User: The target is ribonuclease HII from Mesomycoplasma ovipneumoniae: MNTPTILYKENMFKLNIEDTLTQYNKILGIDEAGRDCCVRPLVVAGVVLPKNFKSDLINDSKKLLESKREKAYELIIQNAIEYKIEFASAEYVDEFNPKQATRNLMNKIVKEFNDIDLIITDFEPVTSTNIKQLNLIKGDSQSLNVAAASILAKVARD

The starting nanobody, numbered sequentially along its chain, is: QVQLQESGGGLVQPGGSLRLSCAASGLTFSDYAMGWFRQAPGKEREFVAMIIVAIDHTDYADSVKGRFTISRDNGKNTVYLQMDSLKPEDTAVYYCAARQYLAGDLSRSEYYDSWGQGTQVTVSS

Here is the predicted structure of the unmutated complex.
């Protein structure tokens, strides 16, 4: 019996959690790139998109070819209410190890945004704030704002 | 393995109250949406209430708004359904369900991954 499991995953991946979270006015999505890589910089991005913003290009971010990812990057920076990108050199990551360096950048980037009422991440928590957080397993597949942050981080790192 | 066990069902008169409990094990509670669904004989299972545990976000079916309250106790990995002003049409088997992937329509029963065995609620004079 081939259950509708595949159908469920495809439908779930195309529906953004932000659509459920309508009581929040300013949702910050955060993601990183390069945490596991040895020689390129570690990058963390934060993105706030307008309420009700929709984009199939951003929603499919894990499946994007590099050229489409660059187009998604341009779409994000043109439409975001706020965005920020932070870098840490490989030397910094060696000094603080990748996990701690990622946490330091996430803590730094949150301070650069104003009036955030919900933070959504891809699993890793922000530890320096009392703002409500949703630290989603596979956050870049469930949250448009996290997917947007993932794209910014990946393109900026490359 | 996620396991869900409901309790607290029973027979109650119209206008009465019951509190259902759903004890969860085998999960990190804050990663989940927890839902209550119900099924009357000969009818499809219908949504009652849900909670996204980490942010205390709740939603209710229109038929129960103002009468039912979903809540949780993170220390006990337990979700509650407080049912007040019960009506005969609330008679059903009530099921607890858990869902780890939170995107999508959280009122759709087919998207919940784990289910309890159900507890009977009967509202009769």
């Amino acid at each position: 019996m081939n259950t509708p499991t595949i159908l469920y995953k495809e439908n779930m991946f195309k529906l953004n959690i932000e659509d459920t979270l309508t009581q929040y006015n300013k949702i910050l999505g955060i993601d990183e790139a390069g945490r596991d890589c040895c020689v390129r910089p570690l990058v963390v991005a934060g993105v706030v998109l307008p309420k009700n913003f929709k984009s199939d290009l951003i929603n499919d971010s894990k499946k994007l070819l590099e050229s489409k990812r660059e187009k998604a990057y341009e779409l994000i920076i043109q439409n975001a209410i706020e965005y920020k990108i932070e870098f840490a050199s490989a030397e910094y990551v060696d000094e603080f190890n990748p996990k701690q360096a990622t946490r330091n950048l996430m803590n730094k980037i949150v301070k650069e945004f104003n009036d955030i009422d919900l933070i959504i991440t891809d699993f890793e928590p922000v530890t320096s704030t009392n703002i409500k957080q949703l630290n989603l397993i596979k956050g870049d597949s469930q949250s448009l704002n996290v997917a947007a942050a993932s794209i910014l981080a990946k393109v900026a790192r490359d | 393995q996620v396991q869900l066990q409901e309790s607290g069902g029973g027979l109650v008169q119209p206008g009465g109250s019951l509190r259902l409990s759903c004890a969860a094990s085998g999960l990190t509670f804050s990663d989940y949406a927890m839902g209550w669904f119900r099924q009357a004989p000969g009818k499809e299972r219908e949504f009652v209430a849900m909670i996204i545990v980490a942010i205390d976000h709740t939603d209710y079916a229109d038929s129960v708004k103002g009468r039912f309250t979903i809540s949780r106790d993170n220390g006990k990995n337990t979700v509650y359904l407080q049912m007040d002003s019960l009506k005969p049409e609330d008679t059903a088997v009530y099921y607890c369900a858990a869902r780890q992937y939170l995107a999508g329509d959280l009122s759709r029963s087919e998207y919940y991954d784990s289910w309890g065995q159900g507890t009977q609620v009967t509202v009769s004079s």

Expert: All structures and binding outcomes here are computed predictions, not measurements.

User: The first step is G104Q. Gly104, in the binder's CDR3, only grazes the target's Leu15 and Thr20. What happens?

Expert: The predicted effect is strongly negative, and no reliable pose emerges. The site may lack room for a side chain, or the loop may need glycine's flexibility.

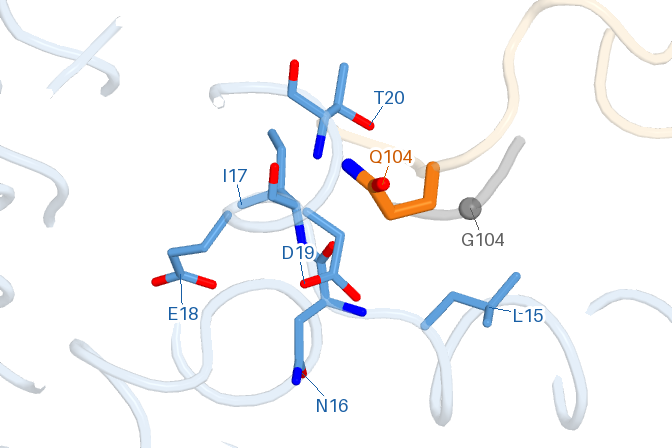
G104Q overlaid on the earlier pose near target Leu15 to Thr20, with the old side chain gray, the new one orange and target residues blue. These views use one predicted model apiece and draw its polar contacts as dashes; a bond that most other predictions lack is treated as absent in the text.

User: What about D31F in CDR1, where Asp31 makes faint contact with the target's Ile137?

Expert: This edit is predicted to boost binding, so it enters the template, the best design so far. Phe31 packs against target Phe123, Asn135 and Ile137. An aromatic ring probably suits this largely hydrophobic patch better than a short, charged side chain.

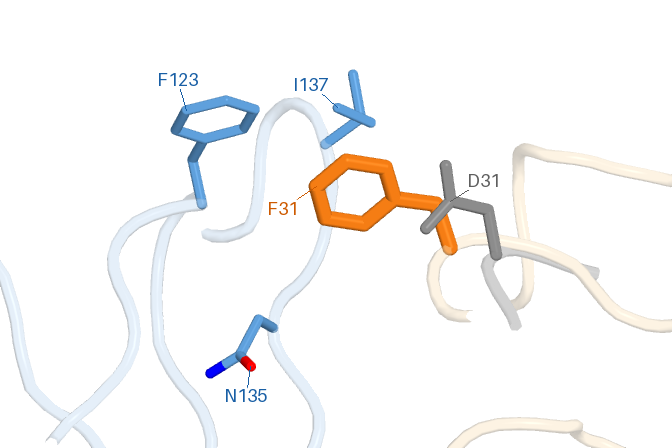
D31F with target Phe123, Asn135 and Ile137.

User: Gln100 in CDR3 rests against target Ile137. What does Q100M do?

Expert: Predicted binding is essentially unchanged, and the template stays. Methionine makes the same contact, suggesting that glutamine's amide is not essential.

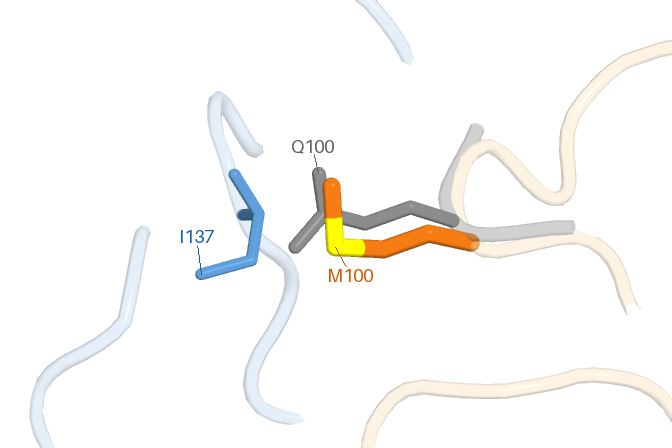
Q100M beside target Ile137.

User: Next is I55M in CDR2. Ile55 packs against target Leu21 and Leu134, and its backbone hydrogen-bonds to Lys132.

Expert: That is predicted to diminish binding sharply, leaving no dependable pose. Methionine is also hydrophobic, so the site may need isoleucine's compact, branched shape as well.

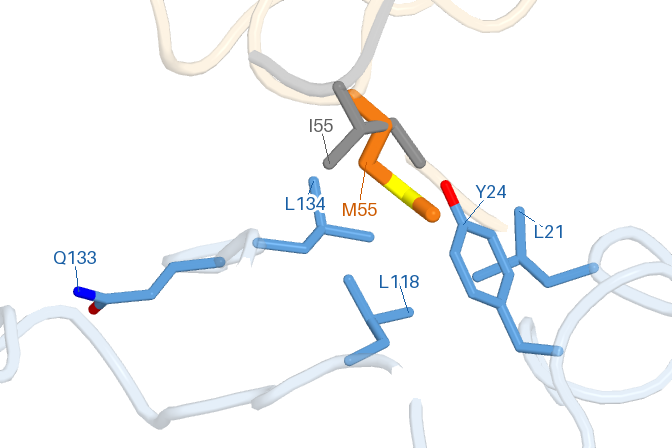
I55M overlaid on the earlier pose, near target Leu21, Tyr24, Leu118 and Leu134.

User: And A54S? Its CDR2 neighbor Ala54 just brushes target Gln133 and Leu134.

Expert: The predicted effect is neutral, so alanine stays. Serine brushes the same residues and is probably too short to engage them further.

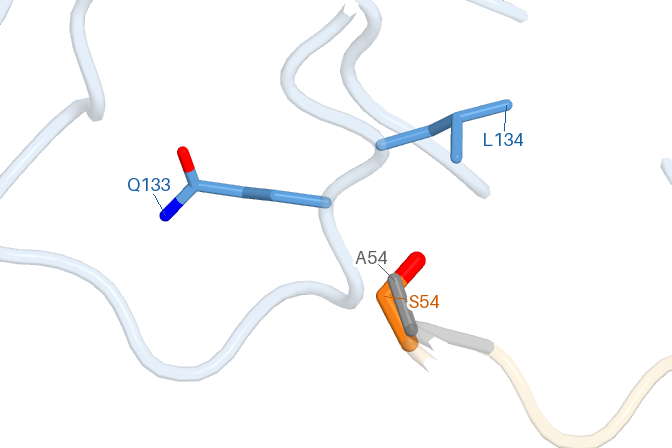
A54S with target Gln133 and Leu134.

User: In CDR3, Leu102 packs against target Leu136 and hydrogen-bonds through its backbone to Gln142. How does L102A fare?

Expert: The predicted effect is negative, and large. The pose shifts, and Ala102 lies against target Met12 instead. Binder Ile55 and His57 leave target Leu21, while binder Tyr101 trades its hydrogen bond to Ser141 for one to Thr20. Leucine's bulk probably anchors the loop.

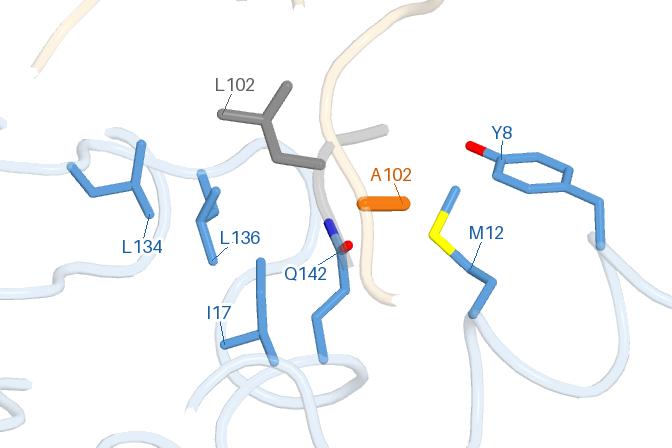
L102A amid target Met12, Ile17, Leu134, Leu136 and Gln142.

User: What about L102T, replacing that same leucine against target Leu136?

Expert: It is predicted to diminish binding greatly. Thr102 hydrogen-bonds to target Gln142, but the Leu136 packing is gone, as is the bond from binder Tyr101 to target Ser141. A polar contact apparently cannot replace the hydrophobic one.

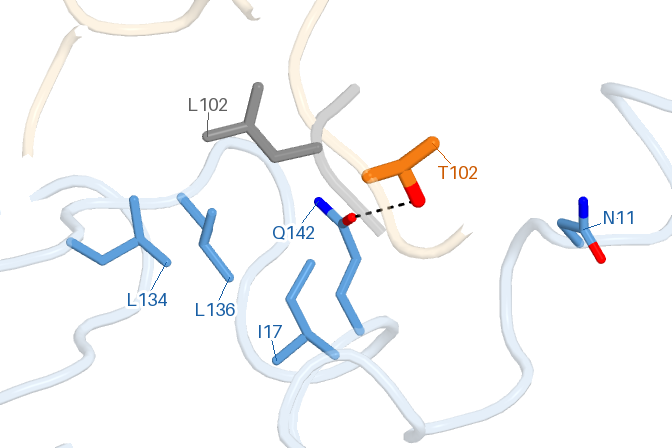
L102T amid target Ile17, Leu134, Leu136 and Gln142.

User: Tyr101 in CDR3 hydrogen-bonds to the backbone of target Ser141 and packs against Gln142. What comes of Y101R?

Expert: There is little predicted change, and tyrosine remains. Arginine preserves both contacts and adds a hydrogen bond to Ser141, while binder Leu102 picks up target Leu134. A long side chain with a hydrogen-bond donor seems sufficient, aromatic or not.

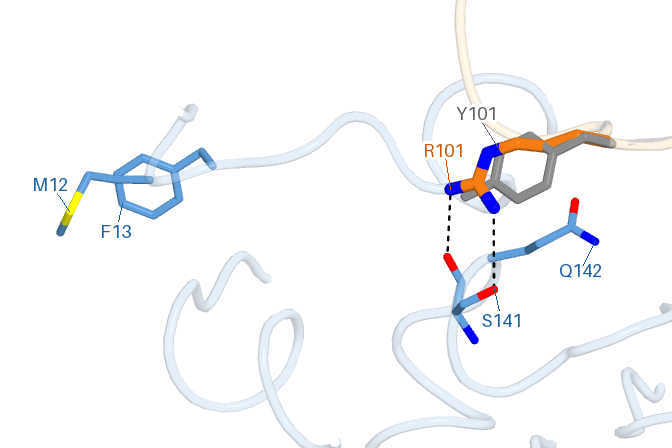
Y101R near target Met12, Phe13, Ser141 and Gln142.

User: And if Y101S replaces that tyrosine beside target Ser141 and Gln142?

Expert: Here the predicted effect is negative. Serine loses the Ser141 bond and scarcely reaches Gln142. Binder Leu102 gains target Ile17, but Ile55 loses target Leu21. Serine has a hydroxyl, as tyrosine does, but likely lacks the reach.

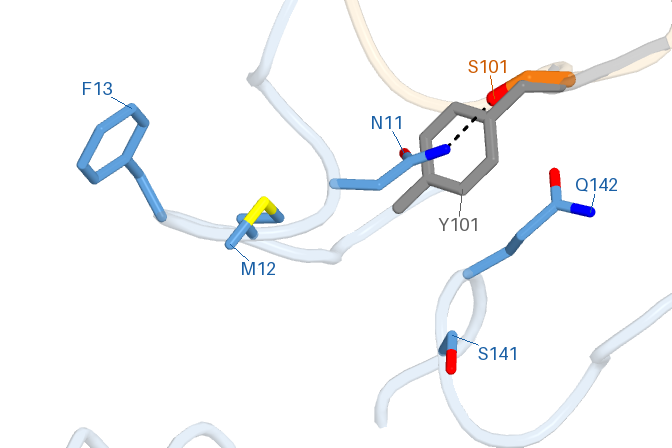
Y101S near target Met12, Phe13, Ser141 and Gln142.

User: Now L102V, again at the leucine that meets target Leu136 and Gln142.

Expert: Valine is predicted to diminish binding severely. It packs against Gln142 alone, and the pose moves. Binder Tyr101 abandons its Ser141 bond for target Ile17, Leu134 and Leu136, while binder Ile55 and His57 lose target Leu21. Like alanine and threonine, valine seems too short to stand in for leucine.

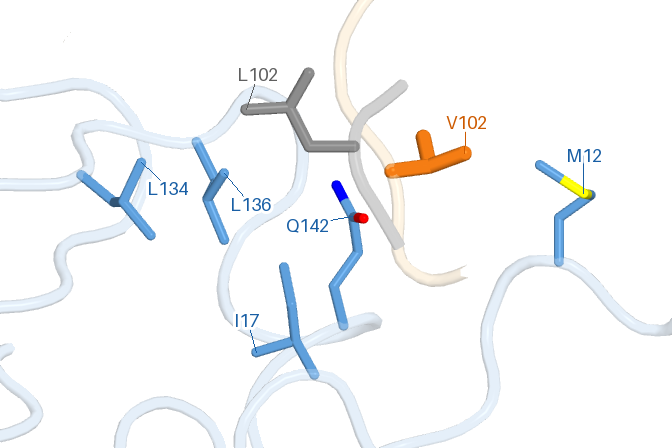
L102V amid target Ile17, Leu134, Leu136 and Gln142.

User: What does A54H do, given Ala54's light contact with target Gln133 and Leu134?

Expert: Its predicted effect is negative, so it is set aside. Histidine hydrogen-bonds to the Gln133 backbone and packs against Leu134, and binder Leu102 gains target Ile17. However, binder Ile55 loses target Leu21. The rigid ring may make its contacts at its neighbor's expense.

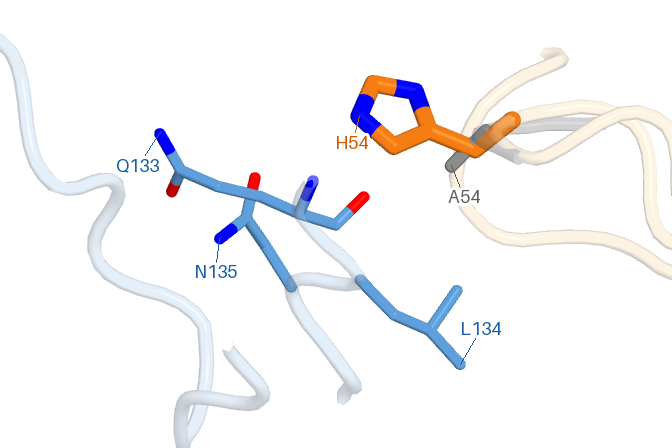
A54H with target Gln133, Leu134 and Asn135.

User: Arg99 in CDR3 has no stable contact with the target. How about R99Y?

Expert: The edit is predicted to diminish binding. Tyr99 only skims target Met12. Binder Leu102 gains target Ile17 and Leu134, and the binder's Gly104 backbone bonds to Asn16, but the contacts with target Leu21 and the Ser141 backbone are lost. Arginine may help shape the loop.

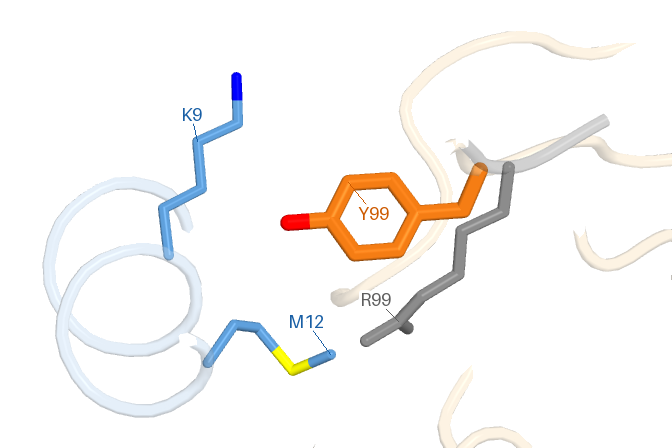
R99Y near target Lys9 and Met12.

User: Tyr111, further along CDR3, also lacks a lasting target contact in the template. What about Y111D?

Expert: The predicted effect is positive, and Asp111 joins Phe31 in the template. Aspartate makes no stable contact either, so the contacts do not explain the gain.

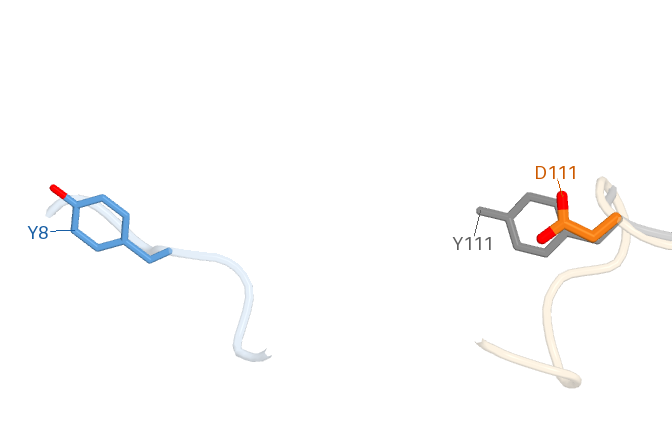
Y111D with target Tyr8.

User: Next comes A54Q, at the alanine that grazes target Gln133 and Leu134.

Expert: Glutamine is predicted to boost binding and is carried forward. It hydrogen-bonds to the backbones of Gln133 and Asn135 and to the Asn135 side chain, and packs against Leu134. Longer than serine and more flexible than histidine, it probably reaches this strand without disturbing binder Ile55.

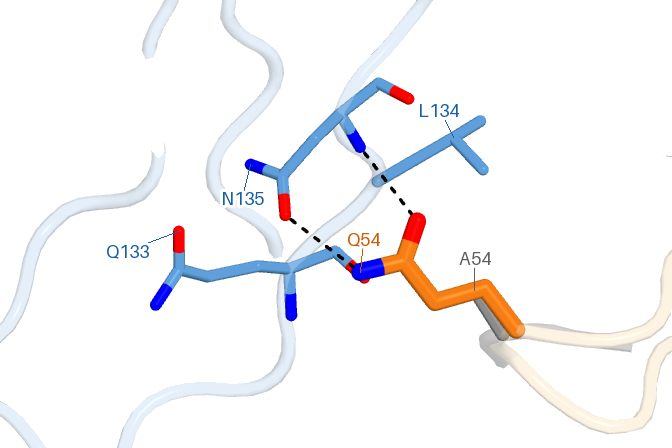
A54Q with target Gln133, Leu134 and Asn135.

User: Ile55 now packs against target Leu21, Lys132 and Leu134. What happens with I55D?

Expert: The predicted effect is heavily negative, with no trustworthy pose, so isoleucine stays. Burying a charge between leucines is probably costly, and aspartate, like methionine, lacks isoleucine's shape.

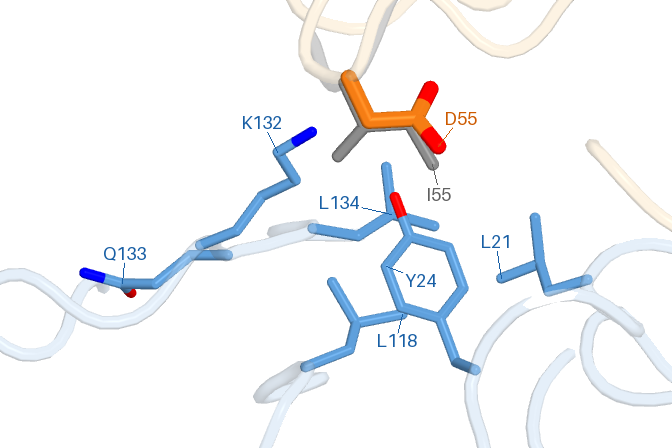
I55D overlaid on the earlier pose, near target Leu21, Tyr24, Lys132 and Leu134.

User: Which design is best overall, and what does this target want?

Expert: The best carries D31F, A54Q and Y111D. It has a confidently modelled interface and is predicted to bind far better than the starting design: QVQLQESGGGLVQPGGSLRLSCAASGLTFSFYAMGWFRQAPGKEREFVAMIIVQIDHTDYADSVKGRFTISRDNGKNTVYLQMDSLKPEDTAVYYCAARQYLAGDLSRSEDYDSWGQGTQVTVSS

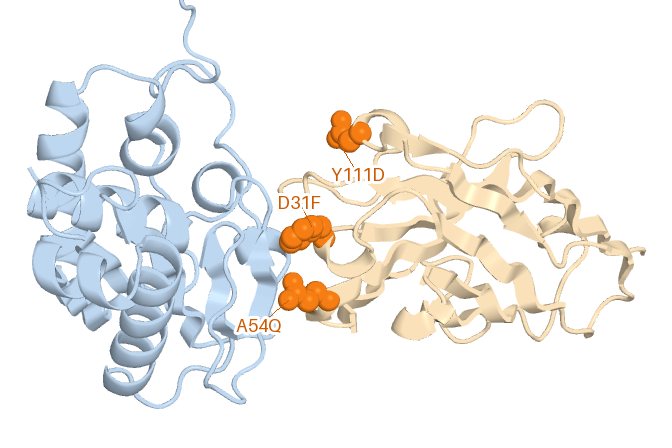
The final complex, with the target pale blue, the binder pale orange and side chains that differ from the start as orange spheres.

The predictions favor hydrophobic side chains of particular shapes: binder Phe31 against target Phe123 and Ile137, Ile55 against Leu21 and Leu134, and Leu102 against Leu136. Around these, they favor polar groups with enough reach: Gln54 for the target's Gln133 to Asn135 strand, and tyrosine or arginine at 101 for Ser141. Binder His57 and Ala103, both untested, add hydrogen bonds to target Gln23 and Gln142 respectively. Position 100 accepts glutamine or methionine, and aspartate is preferred to tyrosine at 111 for unclear reasons.

The predictions argue against shortening the side chain at 101 or 102, and against methionine or aspartate at 55, histidine at 54, tyrosine at 99 and glutamine at 104. New contacts tend not to pay when they cost the binder its hold on target Leu21 or Ser141.